# Minibinder variants against ribosomal RNA small subunit methyltransferase E

The target is ribosomal RNA small subunit methyltransferase E from Corynebacterium.

Target sequence: MSLPVFFASAPLSQVGEATELTGPEARHAVTVKRIGLGERIQLIDGAGRWAEIEVTETVGKDHLTGVVLNAGECERPEPYVIVVQALPKAERSELAVDLATQAGADEIIPWQAARCIAKWQGAKRSKGVQKWQSAAAAAAKQSRRVTVPEVWEPVSTAQLAQLIDGHTAVVLHEEASQPLAQLAPEFSGTVFLIVGPEGGIGDDEVALLRSAGAQPVVLGPQVLRTASAAMVALSVIGAATSRWGG

Starting binder: MSRPLSPAARRRLRYLERRFKPDAYEAILELIEEYGFNPDYSPDDDDPSALAFMKLRVALGRLSRDLSPAEARRFIRRFEREQGREPGDWRRR

Folding the sequences together gives this model.
């Protein structure tokens, strides 16, 4: 049974110990979510460690204390799926991260593909990564995950090709004939799930990624927007593997 | 006398810091600096040391969270050798 999730202010305490939540996260718990005495919440470190606490006191608008009832650490998922997301149009950018996070993305790599409309250069790069990381954190808490996907700095197509060499990689491509669902049961270890921009992946880029070992795959007969594609692909992988108990 | 990390490099290293115990993380950081792995990468940059860091980070992510400093040192030294390069090969020269 999942509990409301908040990011811990300090290293997680052990079972039986008192602990506290302070600052903006405590304000969200106490004032926005109105968490009160006797309620249970889950504190997380974002890296897989969690503590279930029972609230024993709230102080003002932005401080609570509690006692740790249970604690643990989640196992690394198998397969471990790194979503490589070509930068969507600005209005859809954080939505892609939100949806991928809800569907279980383990890490997210922004990809500056050739046909991206959005271009992250200079100060926009740092701001884009920050916005994506914030979106991943919010989506992880909303979906009650104990892990927050790490959002990388963006990569070029050349860097991506070098990075995936030696790993399982699939690239979603509308002209591919190989269904992802047929490959997914064989996935193990680290899997790179590559999602192109709205304008598609250029022929030179496809050739480069294929030479590095990526397999072009298709999801279904409908064309999906780039912001939705990762979520659908993650669901296929989840259903086909042990990620979703499958 | 270490050089200040950019905000971007600090973010990239925080994942490793959270994943491993402090003494193992310090060993990893020392070797990243020693071998010239560059955590401050971007798509505008074809720096081989940035690519090496990206590959190292994927590989480190597969290791036990209980990694000891000695194990971290052995792993990174092996990783560097398997890249077919001299120590510090990722630096420009």
């Amino acid at each position: 049974m999942s509990l409301p999730v908040f990011f811990a202010s300090a290293p997680l305490s052990q079972v039986g110990e008192a602990t506290e939540l302070t600052g903006p996260e405590a304000r969200h718990a106490v004032t926005v979510k109105r968490i009160g005495l006797g309620e249970r919440i889950q504190l997380i470190d974002g890296a897989g460690r969690w503590a279930e606490i029972e609230v024993t006191e709230t102080v003002g608008k932005d401080h609570l204390t509690g006692v740790v009832l249970n604690a643990g650490e989640c196992e690394r998922p198998e397969p471990y799926v790194i979503v490589v997301q070509a930068l969507p149009k600005a209005e859809r950018s954080e939505l892609a991260v939100d949806l991928a996070t809800q569907a279980g993305a383990d890490e997210i790599i922004p990809w500056q593909a050739a046909r991206c409309i959005a271009k992250w250069q200079g100060a926009k790069r740092s701001k884009g990564v920050q916005k994506w990381q914030s979106a991943a954190a919010a989506a992880a808490k909303q979906s009650r995950r104990v892990t927050v996907p790490e959002v990388w700095e963006p990569v070029s197509t050349a860097q991506l090709a070098q990075l995936i060499d030696g790993h399982t990689a699939v690239v979603l491509h509308e002209e591919a004939s190989q269904p992802l669902a047929q490959l997914a049961p064989e996935f193990s270890g680290t899997v790179f799930l590559i999602v192109g921009p709205e304008g598609g992946i250029g022929d030179d880029e496809v050739a480069l990624l294929r030479s590095a070992g990526a397999q072009p795959v298709v999801l279904g007969p409908q064309v999906l927007r780039t912001a939705s594609a990762a979520m659908v692909a993650l669901s296929v992988i989840g259903a086909a593997t042990s990620r979703w108990g499958g | 006398m270490s050089r200040p990390l950019s905000p971007a490099a600090r973010r990239r290293l925080r994942y490793l810091e959270r994943r491993f115990k402090p003494d193992a993380y310090e060993a990893i950081l020392e070797l990243i600096e020693e071998y010239g792995f560059n955590p401050d990468y971007s798509p505008d940059d074809d720096d081989p040391s940035a690519l090496a860091f990206m590959k190292l980070r994927v590989a480190l992510g597969r290791l036990s969270r209980d990694l000891s400093p000695a194990e971290a040192r052995r792993f990174i030294r092996r990783f560097e050798r398997e890249q077919g390069r001299e120590p510090g090969d990722w630096r420009r020269r």

All structures and effects on binding described here are computed estimates, and none has been measured.

## Binder helix 3 and the preceding loop

The first variant, V58F+G61V, ranks far lower than the starting design, which remains the baseline. In helix 3 of that design, V58 rests against target W152 and F192, and the backbone of G61 hydrogen-bonds to target R76. The variant has no reliable modelled pose. Crowding is plausible because both side chains grow, but neither replacement can be singled out.

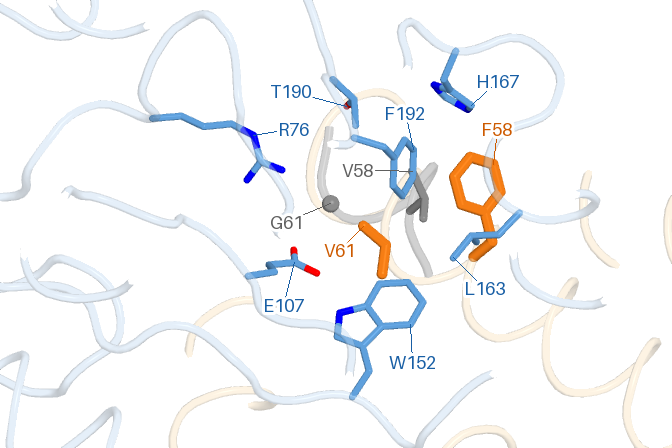
V58F+G61V near target R76, W152 and F192, with old side chains in gray, new ones in orange and target residues in blue. In every panel, a dashed line is a polar contact in that particular model; the discussion ignores those that don't recur across predictions.

S42Q is predicted to be very harmful and is dropped. Loop residue S42 hydrogen-bonds to target Q159 through its backbone, and with glutamine the complex cannot be modelled with confidence. That bond needs no particular side chain, so the longer residue may instead fit poorly or disturb the loop.

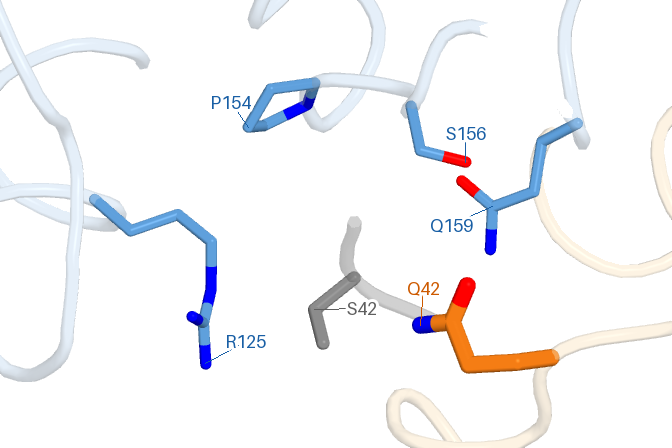
S42Q laid onto the earlier design's pose, beside target R125, P154, S156 and Q159.

With P43Y+K55Q+R62H, predicted affinity is essentially unchanged, and the baseline stays. Y43 keeps the proline's contacts with target R125 and P154 but loses V155, while Q55 bonds to the backbone of target Q162. H62 hydrogen-bonds to target R76 and T190, where arginine had brought a like charge close to R76. These gains may be offset elsewhere, as binder A8 and Y41 lose their packing on target E153 and binder D44 loses its salt bridge to target R125.

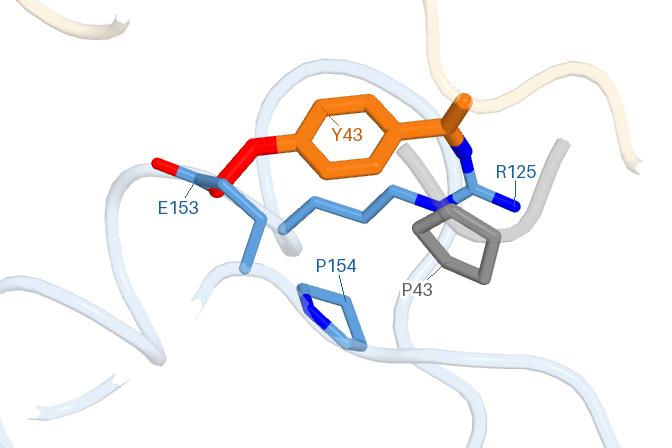
P43Y beside target R125, E153 and P154, with the old binder laid onto the new pose.

## Binder helices 1 and 3

R62E greatly increases predicted affinity and becomes the baseline. The arginine in helix 3 lay against target G189, close to the positive R76, whereas glutamate hydrogen-bonds to target T190. Relief of charge repulsion is a likely contributor, and the gain comes despite the loss of the salt bridge between binder R11 and target E153.

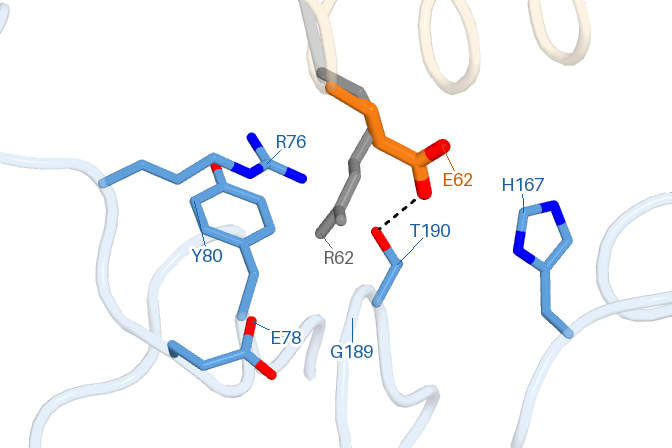
R62E near target R76, H167, G189 and T190.

Predicted binding is far weaker for R18I+L51H+E62R, which is discarded. In the baseline, R18 of helix 1 contacts target A47 and uses its backbone to bond to target R49, while L51 of helix 3 lies against target Q162. No dependable pose emerges for the variant. Restoring R62 undoes the previous gain and could account for much of the decline, though the other replacements may contribute.

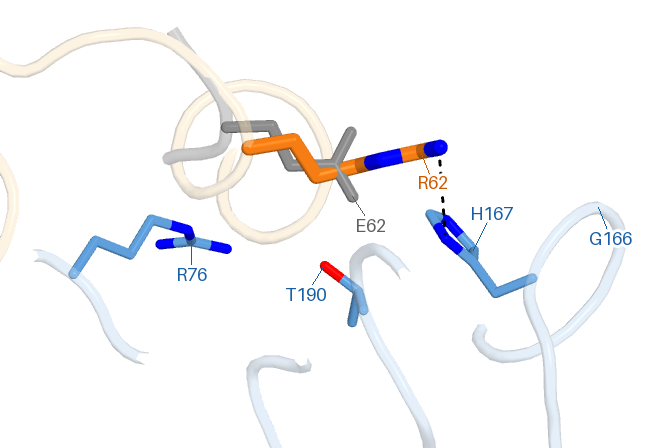
E62R near target R76, H167 and T190.

R12Y+Y15V+M54Y ranks lower and is not kept. In helix 1, Y12 gives up the arginine's salt bridge to target E153 and only grazes target E150, while V15, like the tyrosine before it, makes marginal contacts. In helix 3, Y54 keeps the methionine's contact with target W152 but loses V155. Binder R11 gains a salt bridge to target E150 as binder R57 loses one. Poorer packing may contribute, but the replacements cannot be separated.

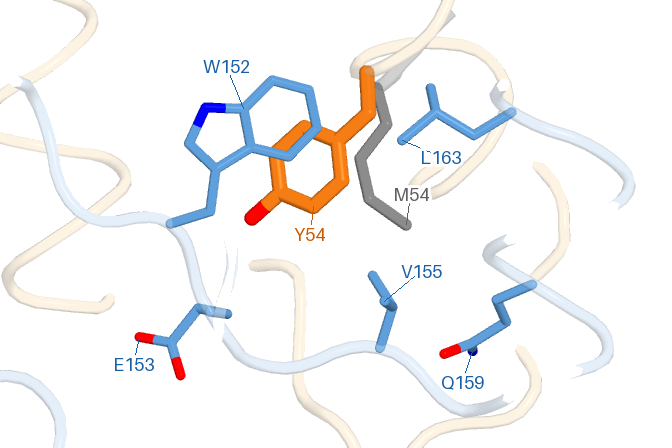
M54Y beside target W152, V155, Q159 and L163.

R12K+K55N+E62K is predicted to diminish binding sharply, so the baseline holds. K12 touches target E153 without the former salt bridge, and N55 only brushes target Q162 and L163, where lysine lay firmly against Q162. K62 loses the hydrogen bond to target T190 and returns a positive charge to the vicinity of target R76, which probably adds to the penalty.

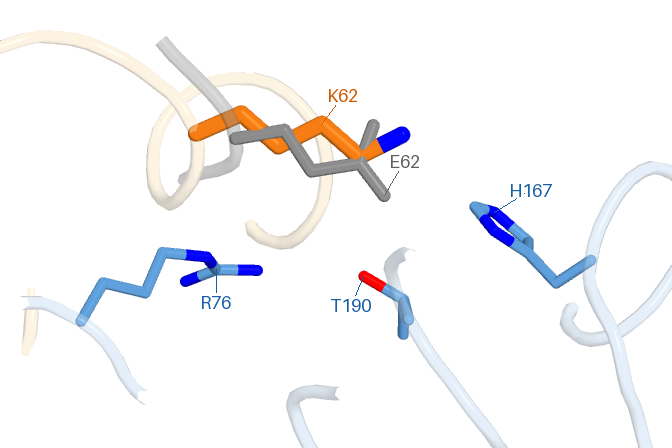
E62K near target R76, H167 and T190.

Predicted affinity decreases steeply with R18W+E62Q, and it too is dropped. W18 lies against target A47 and C74 but lacks the arginine's backbone bond to target R49. Q62 still hydrogen-bonds to target T190, so that bond alone does not secure a good rank. The cost could come from the tryptophan, the lost negative charge, or both.

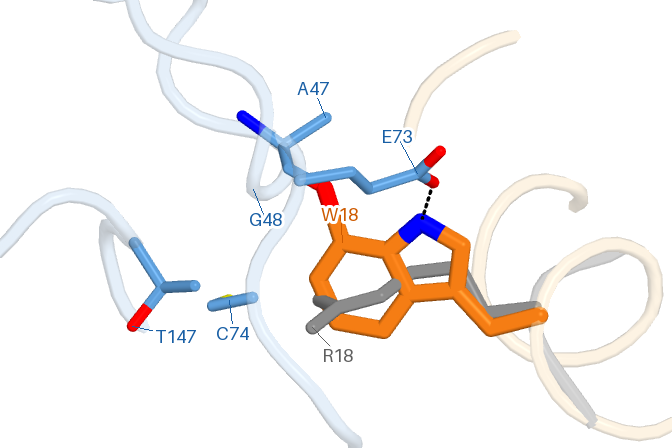
R18W near target A47, G48, E73 and C74, with the old binder laid onto the new pose.

## Around target R76 and E153

R12E+L51I+G61H is predicted to boost binding, and all three replacements enter the baseline. H61 keeps the glycine's backbone bond to target R76, adds hydrogen bonds to target R76, Y80 and E107, and rests against Y80. I51 reaches target Q159 as well as Q162. E12 trades the salt bridge with target E153 for a bond to its backbone, despite their like charges, and binder R11 regains its own bridge to E153. A polar side chain at 61 appears to suit its polar surroundings, although the credit cannot be divided.

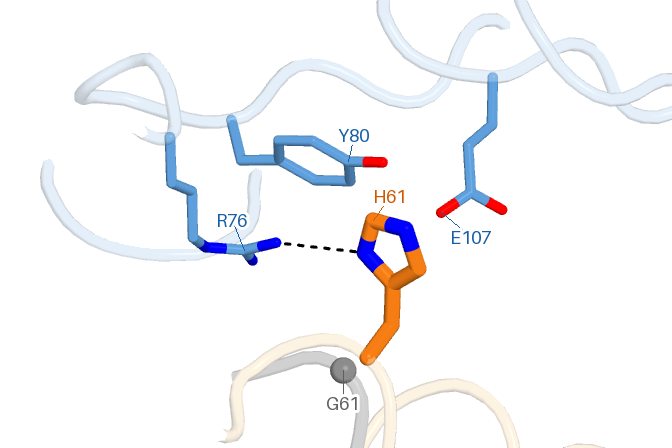
G61H beside target R76, Y80 and E107.

Y41F is predicted to be harmless but brings no gain, so tyrosine stays. This loop residue loses its hydrogen bonds to target R125 and the backbone of target E153, while the phenylalanine ring lies against target W152, E153 and V155. The broader packing may compensate for the missing bonds.

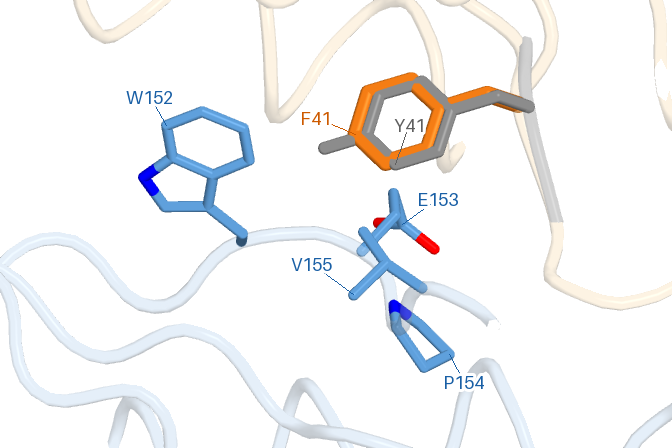
Y41F beside target W152, E153, P154 and V155.

E62V ranks level with the baseline and is not adopted. Valine makes no lasting contact with the target, and binder H61 takes over the hydrogen bond to target T190. With this neighbor present, glutamate is dispensable, which suggests that avoiding a positive charge at 62 matters more than supplying a negative one.

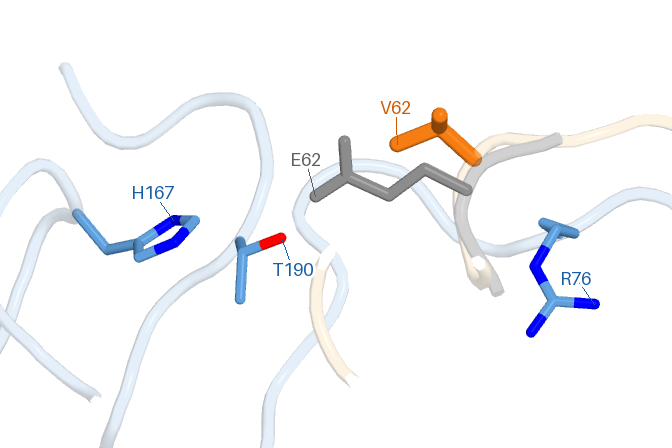
E62V near target R76, H167 and T190.

Predicted binding is stronger with H61T+D66S, which becomes the baseline. T61 retains the histidine's bonds to target R76 and its packing on Y80, but gives up the bonds to Y80 and E107. Loop position 66 has no steady target contact before or after. Elsewhere, binder Y41 gains contact with target W152, and binder P43 with target R125. The smaller threonine may let the binder seat better, though an indirect effect of D66S is also possible.

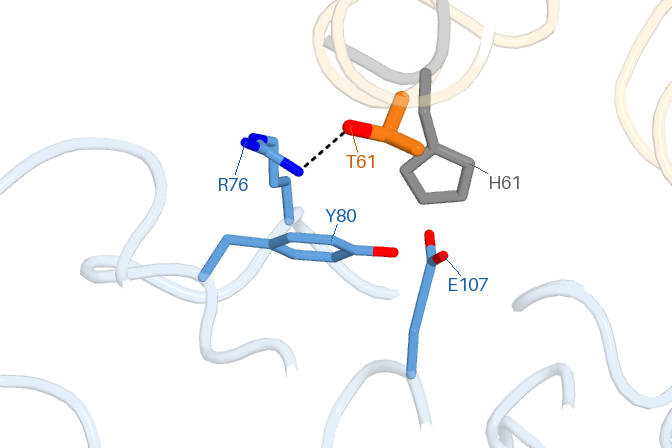
H61T beside target R76, Y80 and E107.

Y15L+K55S+E62P leaves predicted affinity about the same and is not carried forward. L15 rests on target E150 as tyrosine did, and positions 55 and 62 only skim the target both before and after. Binder R19 gains a salt bridge to target E107, while binder R18 loses one to target E150. The three positions appear fairly tolerant in this baseline.

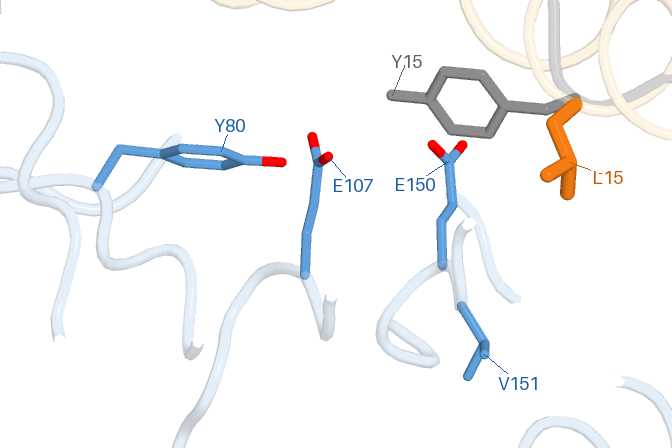
Y15L near target Y80, E107, E150 and V151.

## Binder loops and neighboring helices

Y41M is predicted to be harmful, and the baseline is retained. Methionine still contacts target W152 and E153 but loses the hydrogen bond to the E153 backbone. The salt bridge from binder D44 to target R125 also disappears, as does a bond from binder T61 to target R76. Since phenylalanine was tolerated earlier, the flat, rigid ring probably matters more than the hydroxyl.

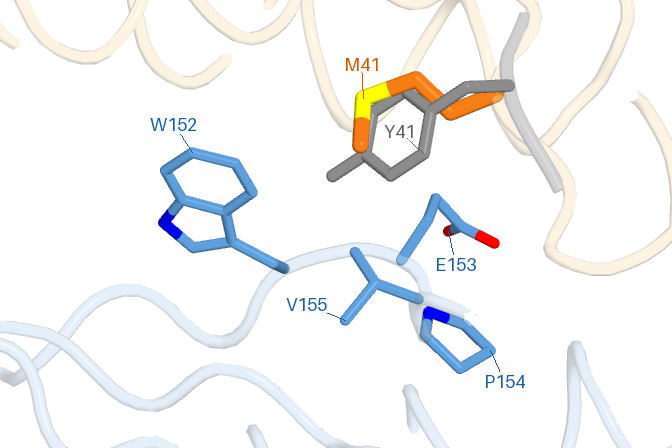
Y41M beside target W152, E153, P154 and V155.

A8S+Y41M ranks far lower and is set aside. S8 in helix 1 touches target E153 as alanine did, but M41 now loses target W152 as well as the backbone bond, and binder I51 and M54 lose target Q159. The drop exceeds that of Y41M alone, suggesting an added cost from serine, which favors helices less than alanine does.

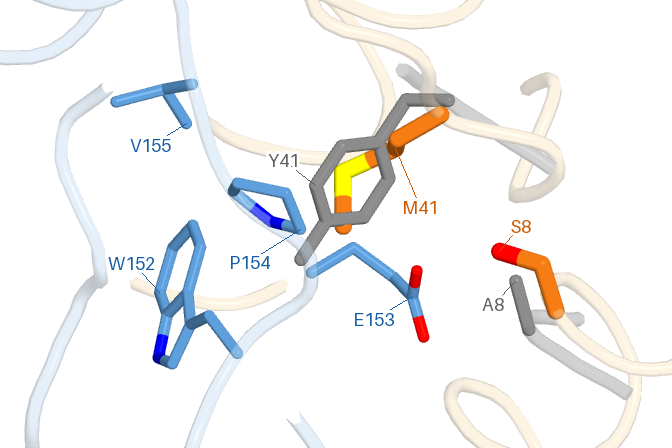
A8S+Y41M near target W152, E153, P154 and V155.

Predicted affinity decreases greatly with K21E+L67A, which is not kept. Neither loop position has a steady target contact in either design, yet the pose shifts. Binder A8 leaves target E153, binder R11 leaves target S126 and V129, and binder E12 pairs with target R76. Direct contacts do not explain the result, which may reflect a change in the binder's own shape or charge distribution.

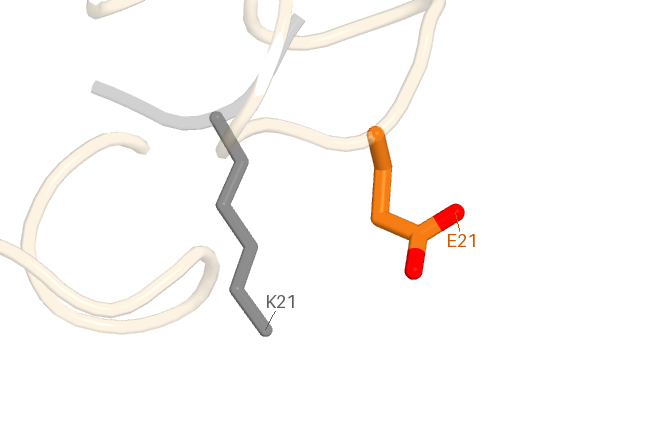
K21E with the old binder laid onto the new pose, and no target residue close enough to be drawn.

T61I is predicted to diminish binding severely and is dropped. Isoleucine lies against target Y80 and E107 but loses both the backbone and side-chain bonds to target R76. A hydrophobic side chain seems ill suited to this partly charged site, consistent with the earlier result for the variant containing G61V.

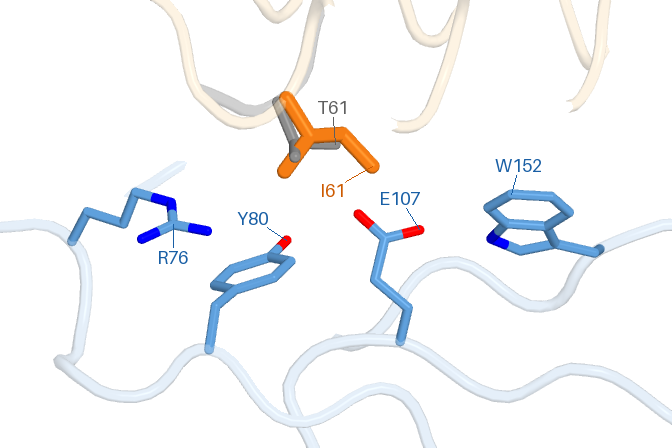
T61I beside target R76, Y80, E107 and W152.

## The interface as a whole

The best design is the baseline established by H61T+D66S. Relative to the start it carries R12E+L51I+G61T+R62E+D66S, ranks far higher, and has a confidently predicted interface.

Final binder: MSRPLSPAARRELRYLERRFKPDAYEAILELIEEYGFNPDYSPDDDDPSAIAFMKLRVALTELSRSLSPAEARRFIRRFEREQGREPGDWRRR

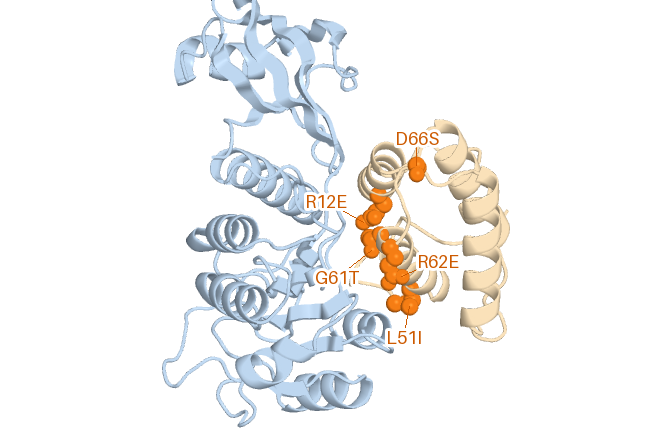
The final complex, with the target in pale blue, the binder in pale orange and side chains that differ from the start as orange spheres.

The predictions favor hydrophobic side chains in helix 3, with V58 on target I82 and W152, M54 on target W152 and Q159, and I51 on target Q159 and Q162. Around them, binder R11, R18, D44, R57 and R65 form salt bridges with target E153, E150, R125, E107 and E73, respectively. Most of these binder residues were never varied alone, so their roles rest mainly on the modelled contacts.

The clearest predicted preferences are an aromatic ring at binder position 41 against target W152 and E153, the small serine at 42, and a polar residue at 61 that bonds to target R76, with threonine in the best design. Position 62 favors glutamate and can tolerate valine or proline. The predictions argue against arginine or lysine at 62, isoleucine at 61, glutamine at 42 and methionine at 41. They also advise caution at 21 and 67, where a joint change outside the interface displaces the modelled binder.